The target was the bacterial large ribosomal subunit protein uL24: MNKIKKGDMVIVISGKDKNKTGTVLSVVGDKVEVEGVQVKKHVKANPNANQPGGILTKNRPIHRSNVMLYDGKKGSRVGIRALKDGQRVRYYKSNDQLVDIKE

The starting binder was a nanobody: QVQLVESGGGVVQPGRSLRLSCAASGFTFSDNDMGWYRQAPGKQRELVASISYNSRYTNYADSVKGRFTISRDNSKNTMYLQMNSLKPEDTAVYYCATDTTVDGEFKQYWGQGTQVTVSS

In silico complex, binder last:
Amino acid sequence: MNKIKKGDMVIVISGKDKNKTGTVLSVVGDKVEVEGVQVKKHVKANPNANQPGGILTKNRPIHRSNVMLYDGKKGSRVGIRALKDGQRVRYYKSNDQLVDIKE
Amino acid sequence: QVQLVESGGGVVQPGRSLRLSCAASGFTFSDNDMGWYRQAPGKQRELVASISYNSRYTNYADSVKGRFTISRDNSKNTMYLQMNSLKPEDTAVYYCATDTTVDGEFKQYWGQGTQVTVSS
């Protein structure tokens, strides 16, 4: 079970984007891509048509240690809890609420 | 490296009590929820009880609720299971487990287990 999943709301806790919140767009290994975080503009040339290139916006992945799940008020550490049926679920340590209330 | 070592198992008569201990090392015990599981011969491993890192949340399988009590002492890196009013159906190997990160890998870790046998 991964502690951070695609679709989670997170807050950046270090670096130039500290205190920004956003939705996790992807998780690959120890890196996460967060909407609105580490956005880089990239001018792409059009070598075949001698036309002006476009501007591409990319969210550079950041290390998972630089984000926390956002509980709606603040960043929270996440725990793993075993329910009585043995299912293991994520919960916010800040308020003891489940991250995934549908499950 | 993560180590979970169970102790306190044995052979007892029905109605008696045992207290299991789980000594933990190799991770930050006070940051992690812990659980007791058991596996009887021929059956799947099942949750017996779980306890949060700060002891504010506990959970029990229905079959043991009211008879078993989970606790922990974070200063000793040890979790306990007090088992009262033992029944033959409680016979199993008991394991402690946790989910934690070691060397960048988040996964579930298990002890080797301690045998509890309840028979006349």
């Amino acid at each position: 079970m991964n502690k951070i999943k695609k679709g989670d709301m997170v807050i950046v806790i270090s670096g130039k984007d500290k205190n920004k919140t956003g939705t996790v767009l992807s998780v690959v290994g120890d890196k996460v891509e967060v909407e609105g975080v580490q956005v880089k503009k990239h001018v792409k040339a059009n070598p075949n048509a001698n036309q002006p290139g476009g501007i591409l916006t990319k969210n550079r992945p950041i290390h998972r240690s630089n984000v926390m799940l956002y509980d709606g008020k603040k960043g929270s550490r996440v725990g793993i809890r075993a329910l009585k049926d043995g299912q293991r679920v994520r919960y916010y340590k800040s308020n003891d609420q489940l991250v995934d209330i549908k499950e | 490296q993560v180590q979970l070592v169970e102790s306190g198992g044995g052979v007892v008569q029905p109605g008696r009590s045992l207290r299991l201990s789980c000594a933990a090392s190799g991770f930050t015990f006070s940051d992690n929820d812990m659980g007791w599981y058991r596996q009887a011969p021929g059956k799947q491993r099942e949750l017996v009880a779980s306890i949060s890192y700060n002891s504010r949340y506990t959970n029990y399988a229905d079959s043991v609720k009211g008879r078993f009590t989970i606790s922990r002492d974070n200063s000793k890196n040890t979790m306990y299971l007090q088992m009262n009013s033992l029944k033959p159906e409680d016979t199993a190997v008991y394991y402690c487990a946790t989910d934690t990160t070691v060397d960048g890998e988040f996964k579930q870790y298990w002890g080797q287990g301690t045998q509890v046998t309840v028979s006349s």

Residues are numbered sequentially along each chain, without an antibody numbering scheme. The site centred on target strand residues V78 to A82, with R88 and Y91 nearby. Its hydrophobic side chains lay among many basic ones, including K3, R64, R77, R81, K84 and K93. In the starting design, binder D31, D33, D62 and D99 formed salt bridges with target R77, R81, K84 and R88, respectively, while binder F106 rested against target K3 and I80. All structures, and all judgments of whether a mutation helped, hurt or preserved binding, were computed rather than measured.

The first variant changed D to E at position 31, D to F at position 33 and Y to W at position 53. With these in place, the binder was predicted to fall far short of the starting design. Binder D31 and D33 had paired with target R77 and R81, and Y53 had leaned on target K93. The variant could not be placed reliably on the target, so disrupted charge pairing was only a plausible explanation.

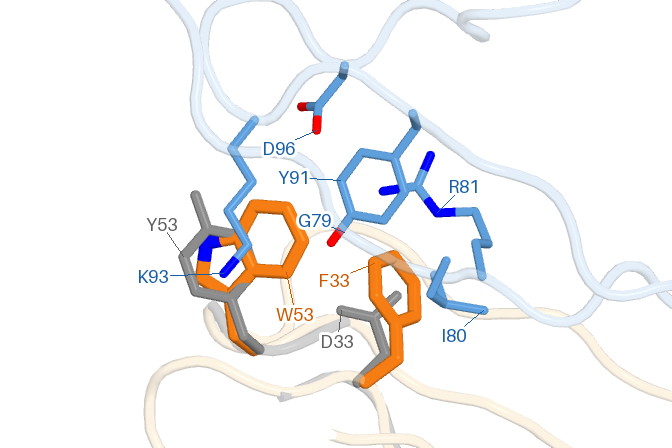
D to F at position 33 and Y to W at position 53, overlaid on the earlier pose near target R81, Y91 and K93, with old side chains gray, new ones orange and target residues blue. These views use one predicted model apiece and draw its polar contacts as dashes; some don't hold up in repeat predictions, and the text doesn't count them.

The next variant combined Y to P at position 53, Y to L at position 57 and F to V at position 106. Predicted affinity improved, and this became the best design so far. P53 gave up the contact with target K93 and only grazed R81 and Y91, while L57 still lay against target R81. V106 kept target K3 and I80 as neighbours and added a main-chain hydrogen bond with M1. Elsewhere, binder D33 gained packing against target R81, and binder N59 bonded to the backbone of target A82. No single mutation could be credited.

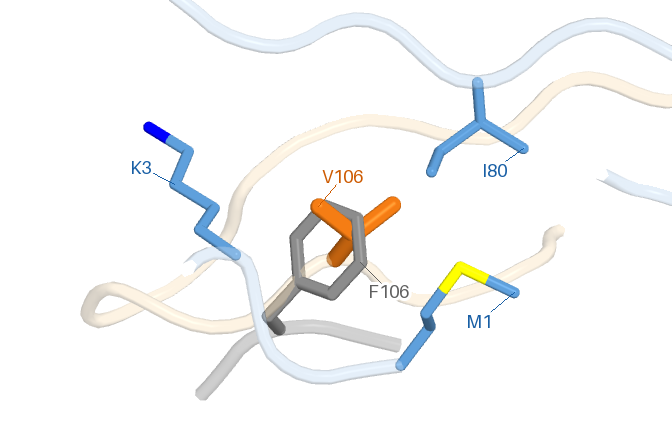
F to V at position 106, beside target M1, K3 and I80.

Taken alone, S to F at position 50 was predicted to bind far less tightly than the best design so far. The serine had hydrogen-bonded to the backbone of target A82. No dependable model of the complex emerged, but a phenyl ring lacks the hydroxyl and was probably too bulky for so close an approach.

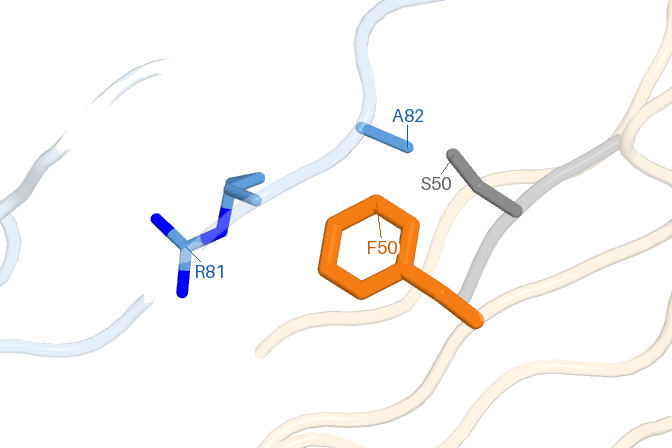
S to F at position 50, beside target R81 and A82.

After L to D at position 57, N to D at position 59 and Q to I at position 108, modelled engagement of the target waned sharply, leaving the binding geometry uncertain. Previously, L57 had contacted target R81, N59 target A82 and K84, and Q108 target R88. Aspartate cannot donate a hydrogen bond as asparagine does, which may have cost the link to the target backbone. Adding acids near a basic surface was no guarantee of a better design.

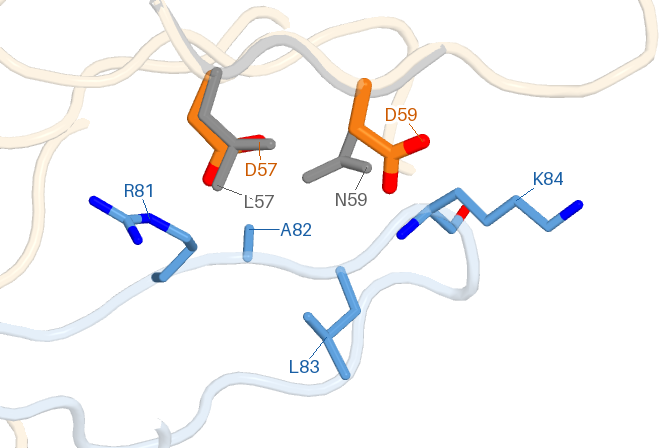
N to D at position 59 and L to D at position 57, overlaid on the earlier pose along target R81 to K84.

With D to Y at position 99, G to I at position 104 and Q to A at position 108, the binder appeared in the computation to perform far below the best design so far. Its position on the target was unresolved. Binder D99 and Q108 had both met target R88, and G104 had made a backbone hydrogen bond to target R64. Removing the acid and shortening the glutamine may have left R88 without a partner.

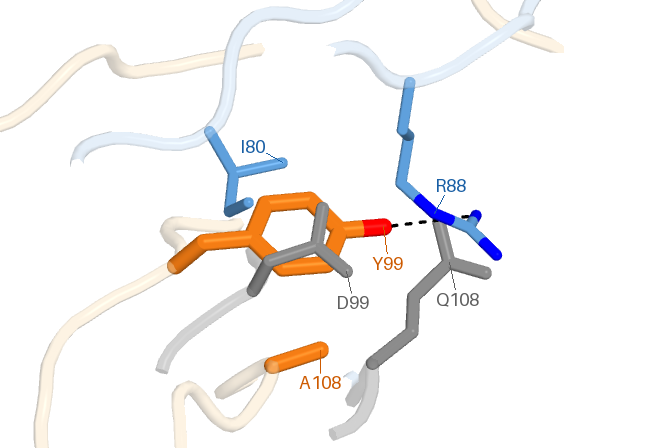
D to Y at position 99 and Q to A at position 108, beside target I80 and R88.

Another variant carried D to G at position 31, S to T at position 52 and E to Y at position 105. Its predicted affinity was severely compromised, and no trustworthy structure was obtained. In the best design so far, binder D31 formed salt bridges with target R77 and K93, whereas S52 only brushed target R81 and E105 had no stable contact. Loss of the aspartate was therefore the likeliest cause, though it was not isolated.

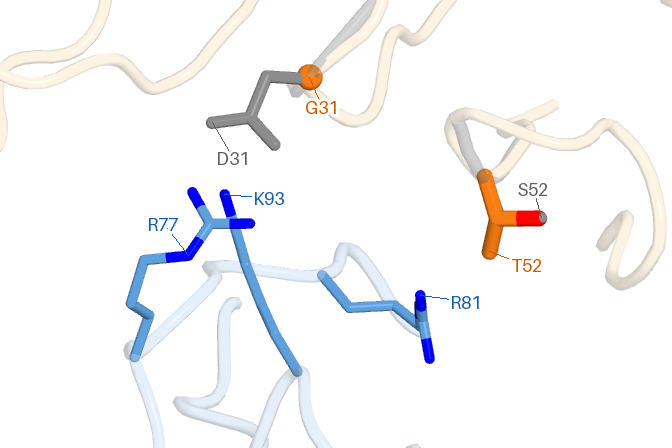
D to G at position 31 and S to T at position 52, overlaid on the earlier pose near target R77, R81 and K93.

Taken together, D to Y at position 31, S to G at position 52 and G to Y at position 104 were expected to bind far less tightly. The acid facing target R77 and K93 was again removed, and a large ring replaced the glycine that had bonded to target R64. Either could have mattered, but the new contacts could not be modelled with confidence.

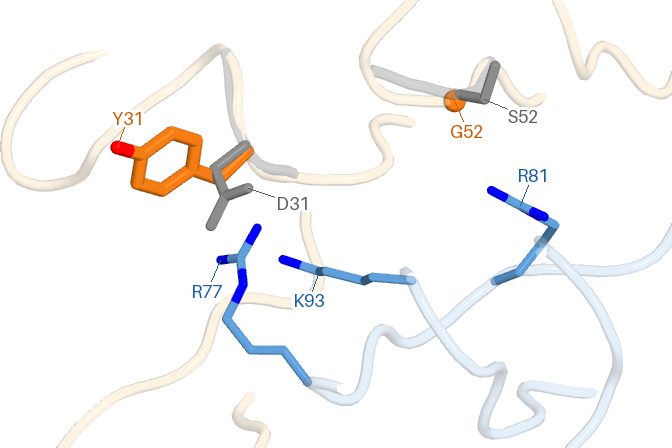
D to Y at position 31 and S to G at position 52, overlaid on the earlier pose near target R77, R81 and K93.

The following variant changed L to V at position 57, T to E at position 101 and V to F at position 106. Predicted engagement intensified, and all three were carried forward. V57 preserved the contact with target R81. E101 replaced the threonine's hydrogen bond to target K3 with a salt bridge, and binder G104 gained a main-chain bond to the same lysine. The restored F106 covered target V78 and G79 as well as K3 and I80. Both charge pairing and broader hydrophobic contact may have contributed.

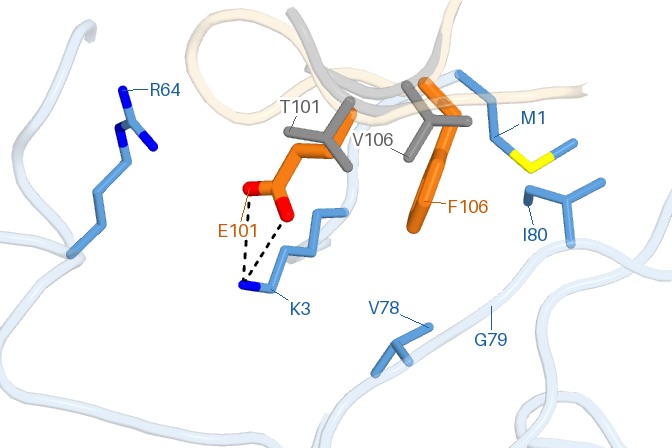
V to F at position 106 and T to E at position 101, near target K3, V78, G79 and I80.

With T to I at position 100 in place, the binder was predicted to outbind the best design so far, and the mutation was kept. Neither residue touched the target consistently, although binder S50 gained packing against target A82. Direct contacts did not explain the gain; an effect on the shape of the CDR3 loop was one possibility.

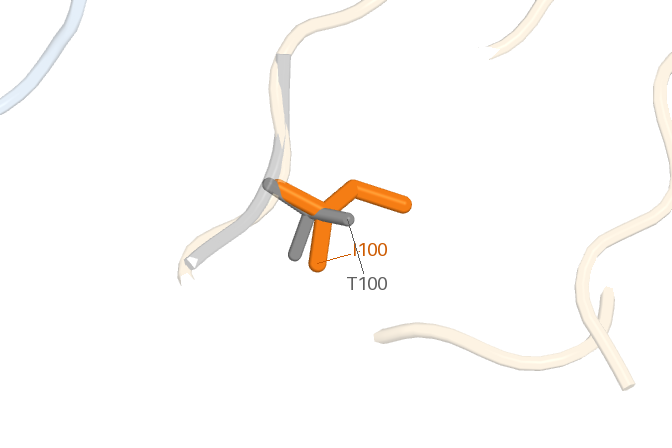
T to I at position 100, with no target residue close enough to be drawn.

For D to E at position 31, S to G at position 55 and F to W at position 106, computed affinity was reduced. E31 retained the backbone hydrogen bond to target K93 but lost the salt bridge with R77, suggesting that side-chain length mattered as well as charge. W106 still covered target V78 to I80 but no longer lay against K3. Position 55 made no lasting contact in either form.

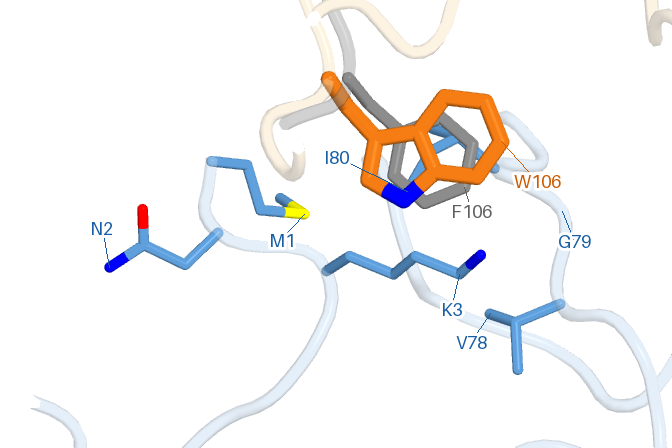
F to W at position 106, near target M1 to K3 and V78 to I80.

A variant with S to T at position 52, P to S at position 53 and F to M at position 106 was predicted to bind much less tightly. T52 made fuller contact with target R81 and reached Y91, S53 remained peripheral, and binder R56 gained a salt bridge with target D96. However, M106 lost target V78 and G79, binder D33 lost both its salt bridge and its packing with target R81, and binder N59 no longer lay against target K84. These losses apparently outweighed the gains.

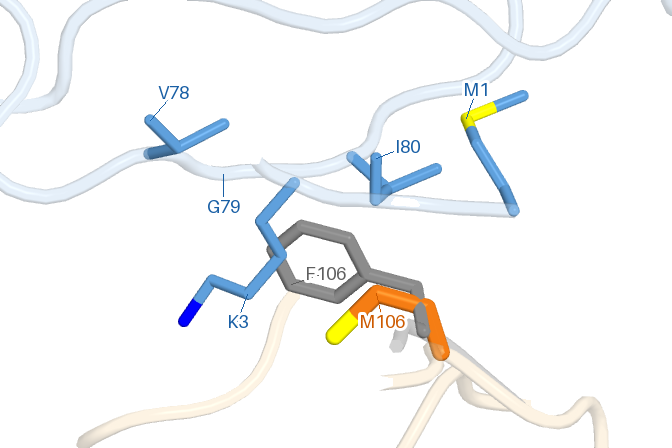
F to M at position 106, near target K3, V78, G79 and I80.

With D to M at position 33 as the only mutation, modelled engagement weakened. Methionine lay against target I80 and A82, but the aspartate's salt bridge with R81 and hydrogen bond to Y91 were gone, as was the packing of binder S50 against target A82. Hydrophobic contact seemed a poor substitute for these polar interactions.

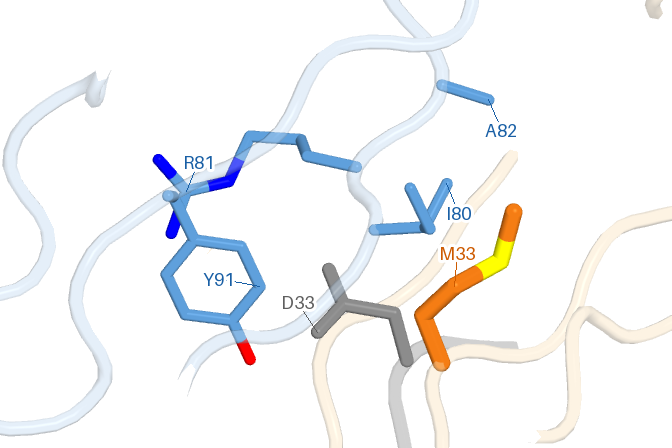
D to M at position 33, among target I80, R81, A82 and Y91.

With S to A at position 52, the binder was predicted to roughly match the best design so far, which was retained. Both residues only skimmed target R81, so the hydroxyl appeared dispensable.

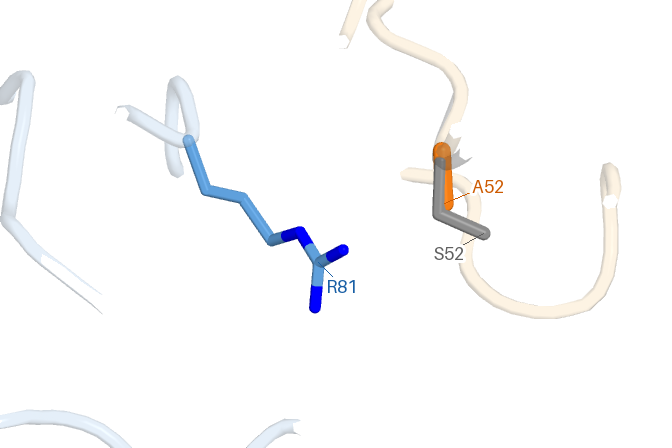
S to A at position 52, beside target R81.

Next came P to S at position 53, D to E at position 103 and E to T at position 105. Predicted affinity was essentially unaltered, and none was adopted. Position 53 stayed at the edge of the interface, and E103 kept the hydrogen bond to target R64, a backbone interaction open to either acid. T105 settled against target N2, while binder D33 lost packing against target I80 and R81 but kept its salt bridge.

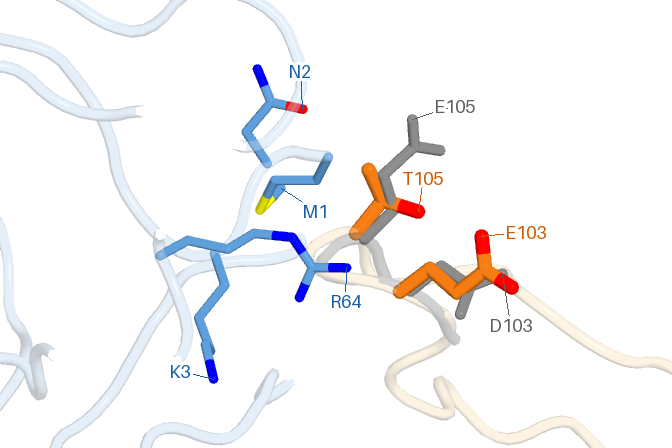
E to T at position 105 and D to E at position 103, near target M1, N2, K3 and R64.

Taken alone, V to Y at position 57 was expected to bind about as tightly as the best design so far, and valine stayed. Tyrosine contacted target D96 as well as R81, while binder S50 lost its packing against target A82. The larger side chain offered no evident net benefit.

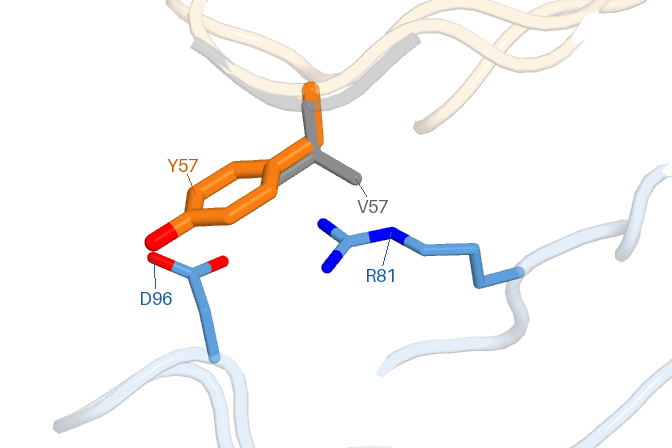
V to Y at position 57, beside target R81 and D96.

After D to E at position 99, D to E at position 103 and F to Y at position 106, predicted engagement fell steeply. E99 still paired with target R88, and E103 still bonded to target R64. Y106 lost target G79 but gained packing against M1 and a hydrogen bond to the backbone of V78. Binder D33 and S50 lost packing against target I80 and A82, respectively. These conservative mutations may have disturbed the fit along the strand, although the contacts did not fully account for so large a decline.

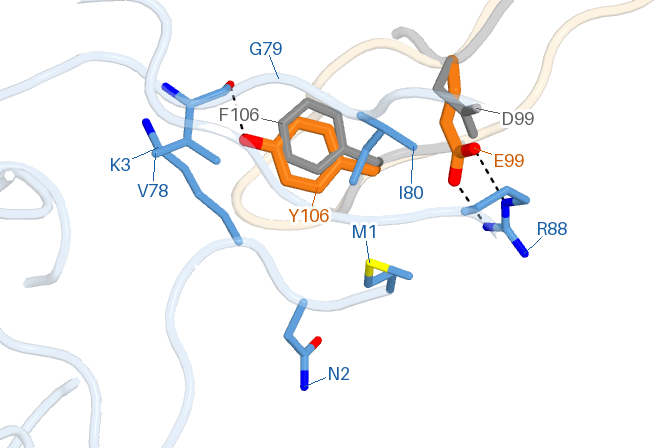
F to Y at position 106 and D to E at position 99, near target M1, K3, V78 to I80 and R88.

With D to N at position 33, G to R at position 104 and F to H at position 106, the binder was predicted to lag far behind the best design so far. No reliable complex was obtained, so the reasons were conjectural. Asparagine removed the charge facing target R81, arginine put a positive charge near target K3, and histidine offered a more polar ring to target V78 to I80.

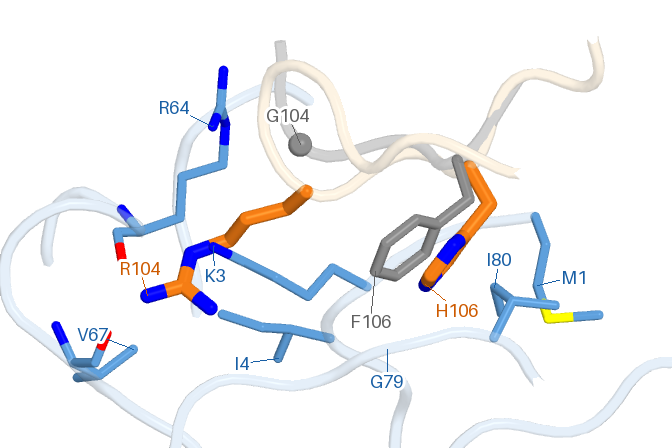
F to H at position 106 and G to R at position 104, overlaid on the earlier pose near target K3, R64, G79 and I80.

The best design overall differed from the start by Y to P at position 53, Y to V at position 57, T to I at position 100 and T to E at position 101. It ranked far above the start in the predictions, and its interface was modelled with confidence. Its sequence was: QVQLVESGGGVVQPGRSLRLSCAASGFTFSDNDMGWYRQAPGKQRELVASISPNSRVTNYADSVKGRFTISRDNSKNTMYLQMNSLKPEDTAVYYCATDIEVDGEFKQYWGQGTQVTVSS

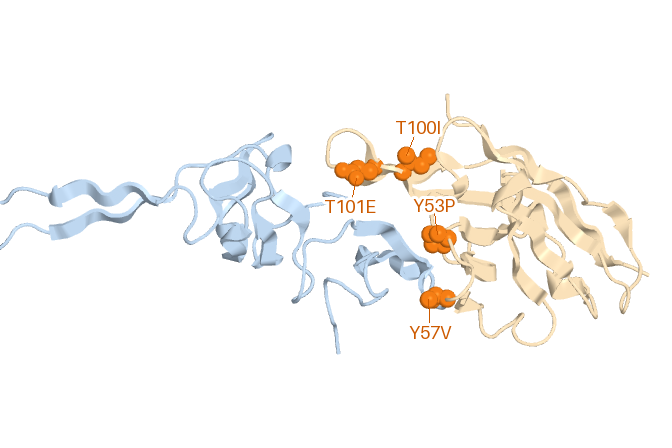
The final complex, with the target pale blue, the binder pale orange and the side chains that differ from the start as orange spheres.

The predictions favored a binder that met this target's basic residues with well-placed acids: D31 for target R77, D33 for R81, D62 for K84, D99 for R88 and E101 for K3. Of these, only D33 was tested alone. At position 106, phenylalanine covered target K3 and V78 to I80; valine also appeared in an improved variant, whereas tryptophan, methionine, tyrosine and histidine appeared only in poorer ones, always alongside other mutations. Binder S50 and N59 supplied compact polar side chains to the backbone of target A82, with binder L47 adding hydrophobic contact nearby. Isoleucine was preferred to threonine at position 100 despite making no steady contact, and positions 52, 53 and 57 allowed some latitude. The predictions disfavored a bulky ring at position 50, variants that replaced G104 with a large residue, and variants that removed or lengthened the aspartates paired with the target's arginines.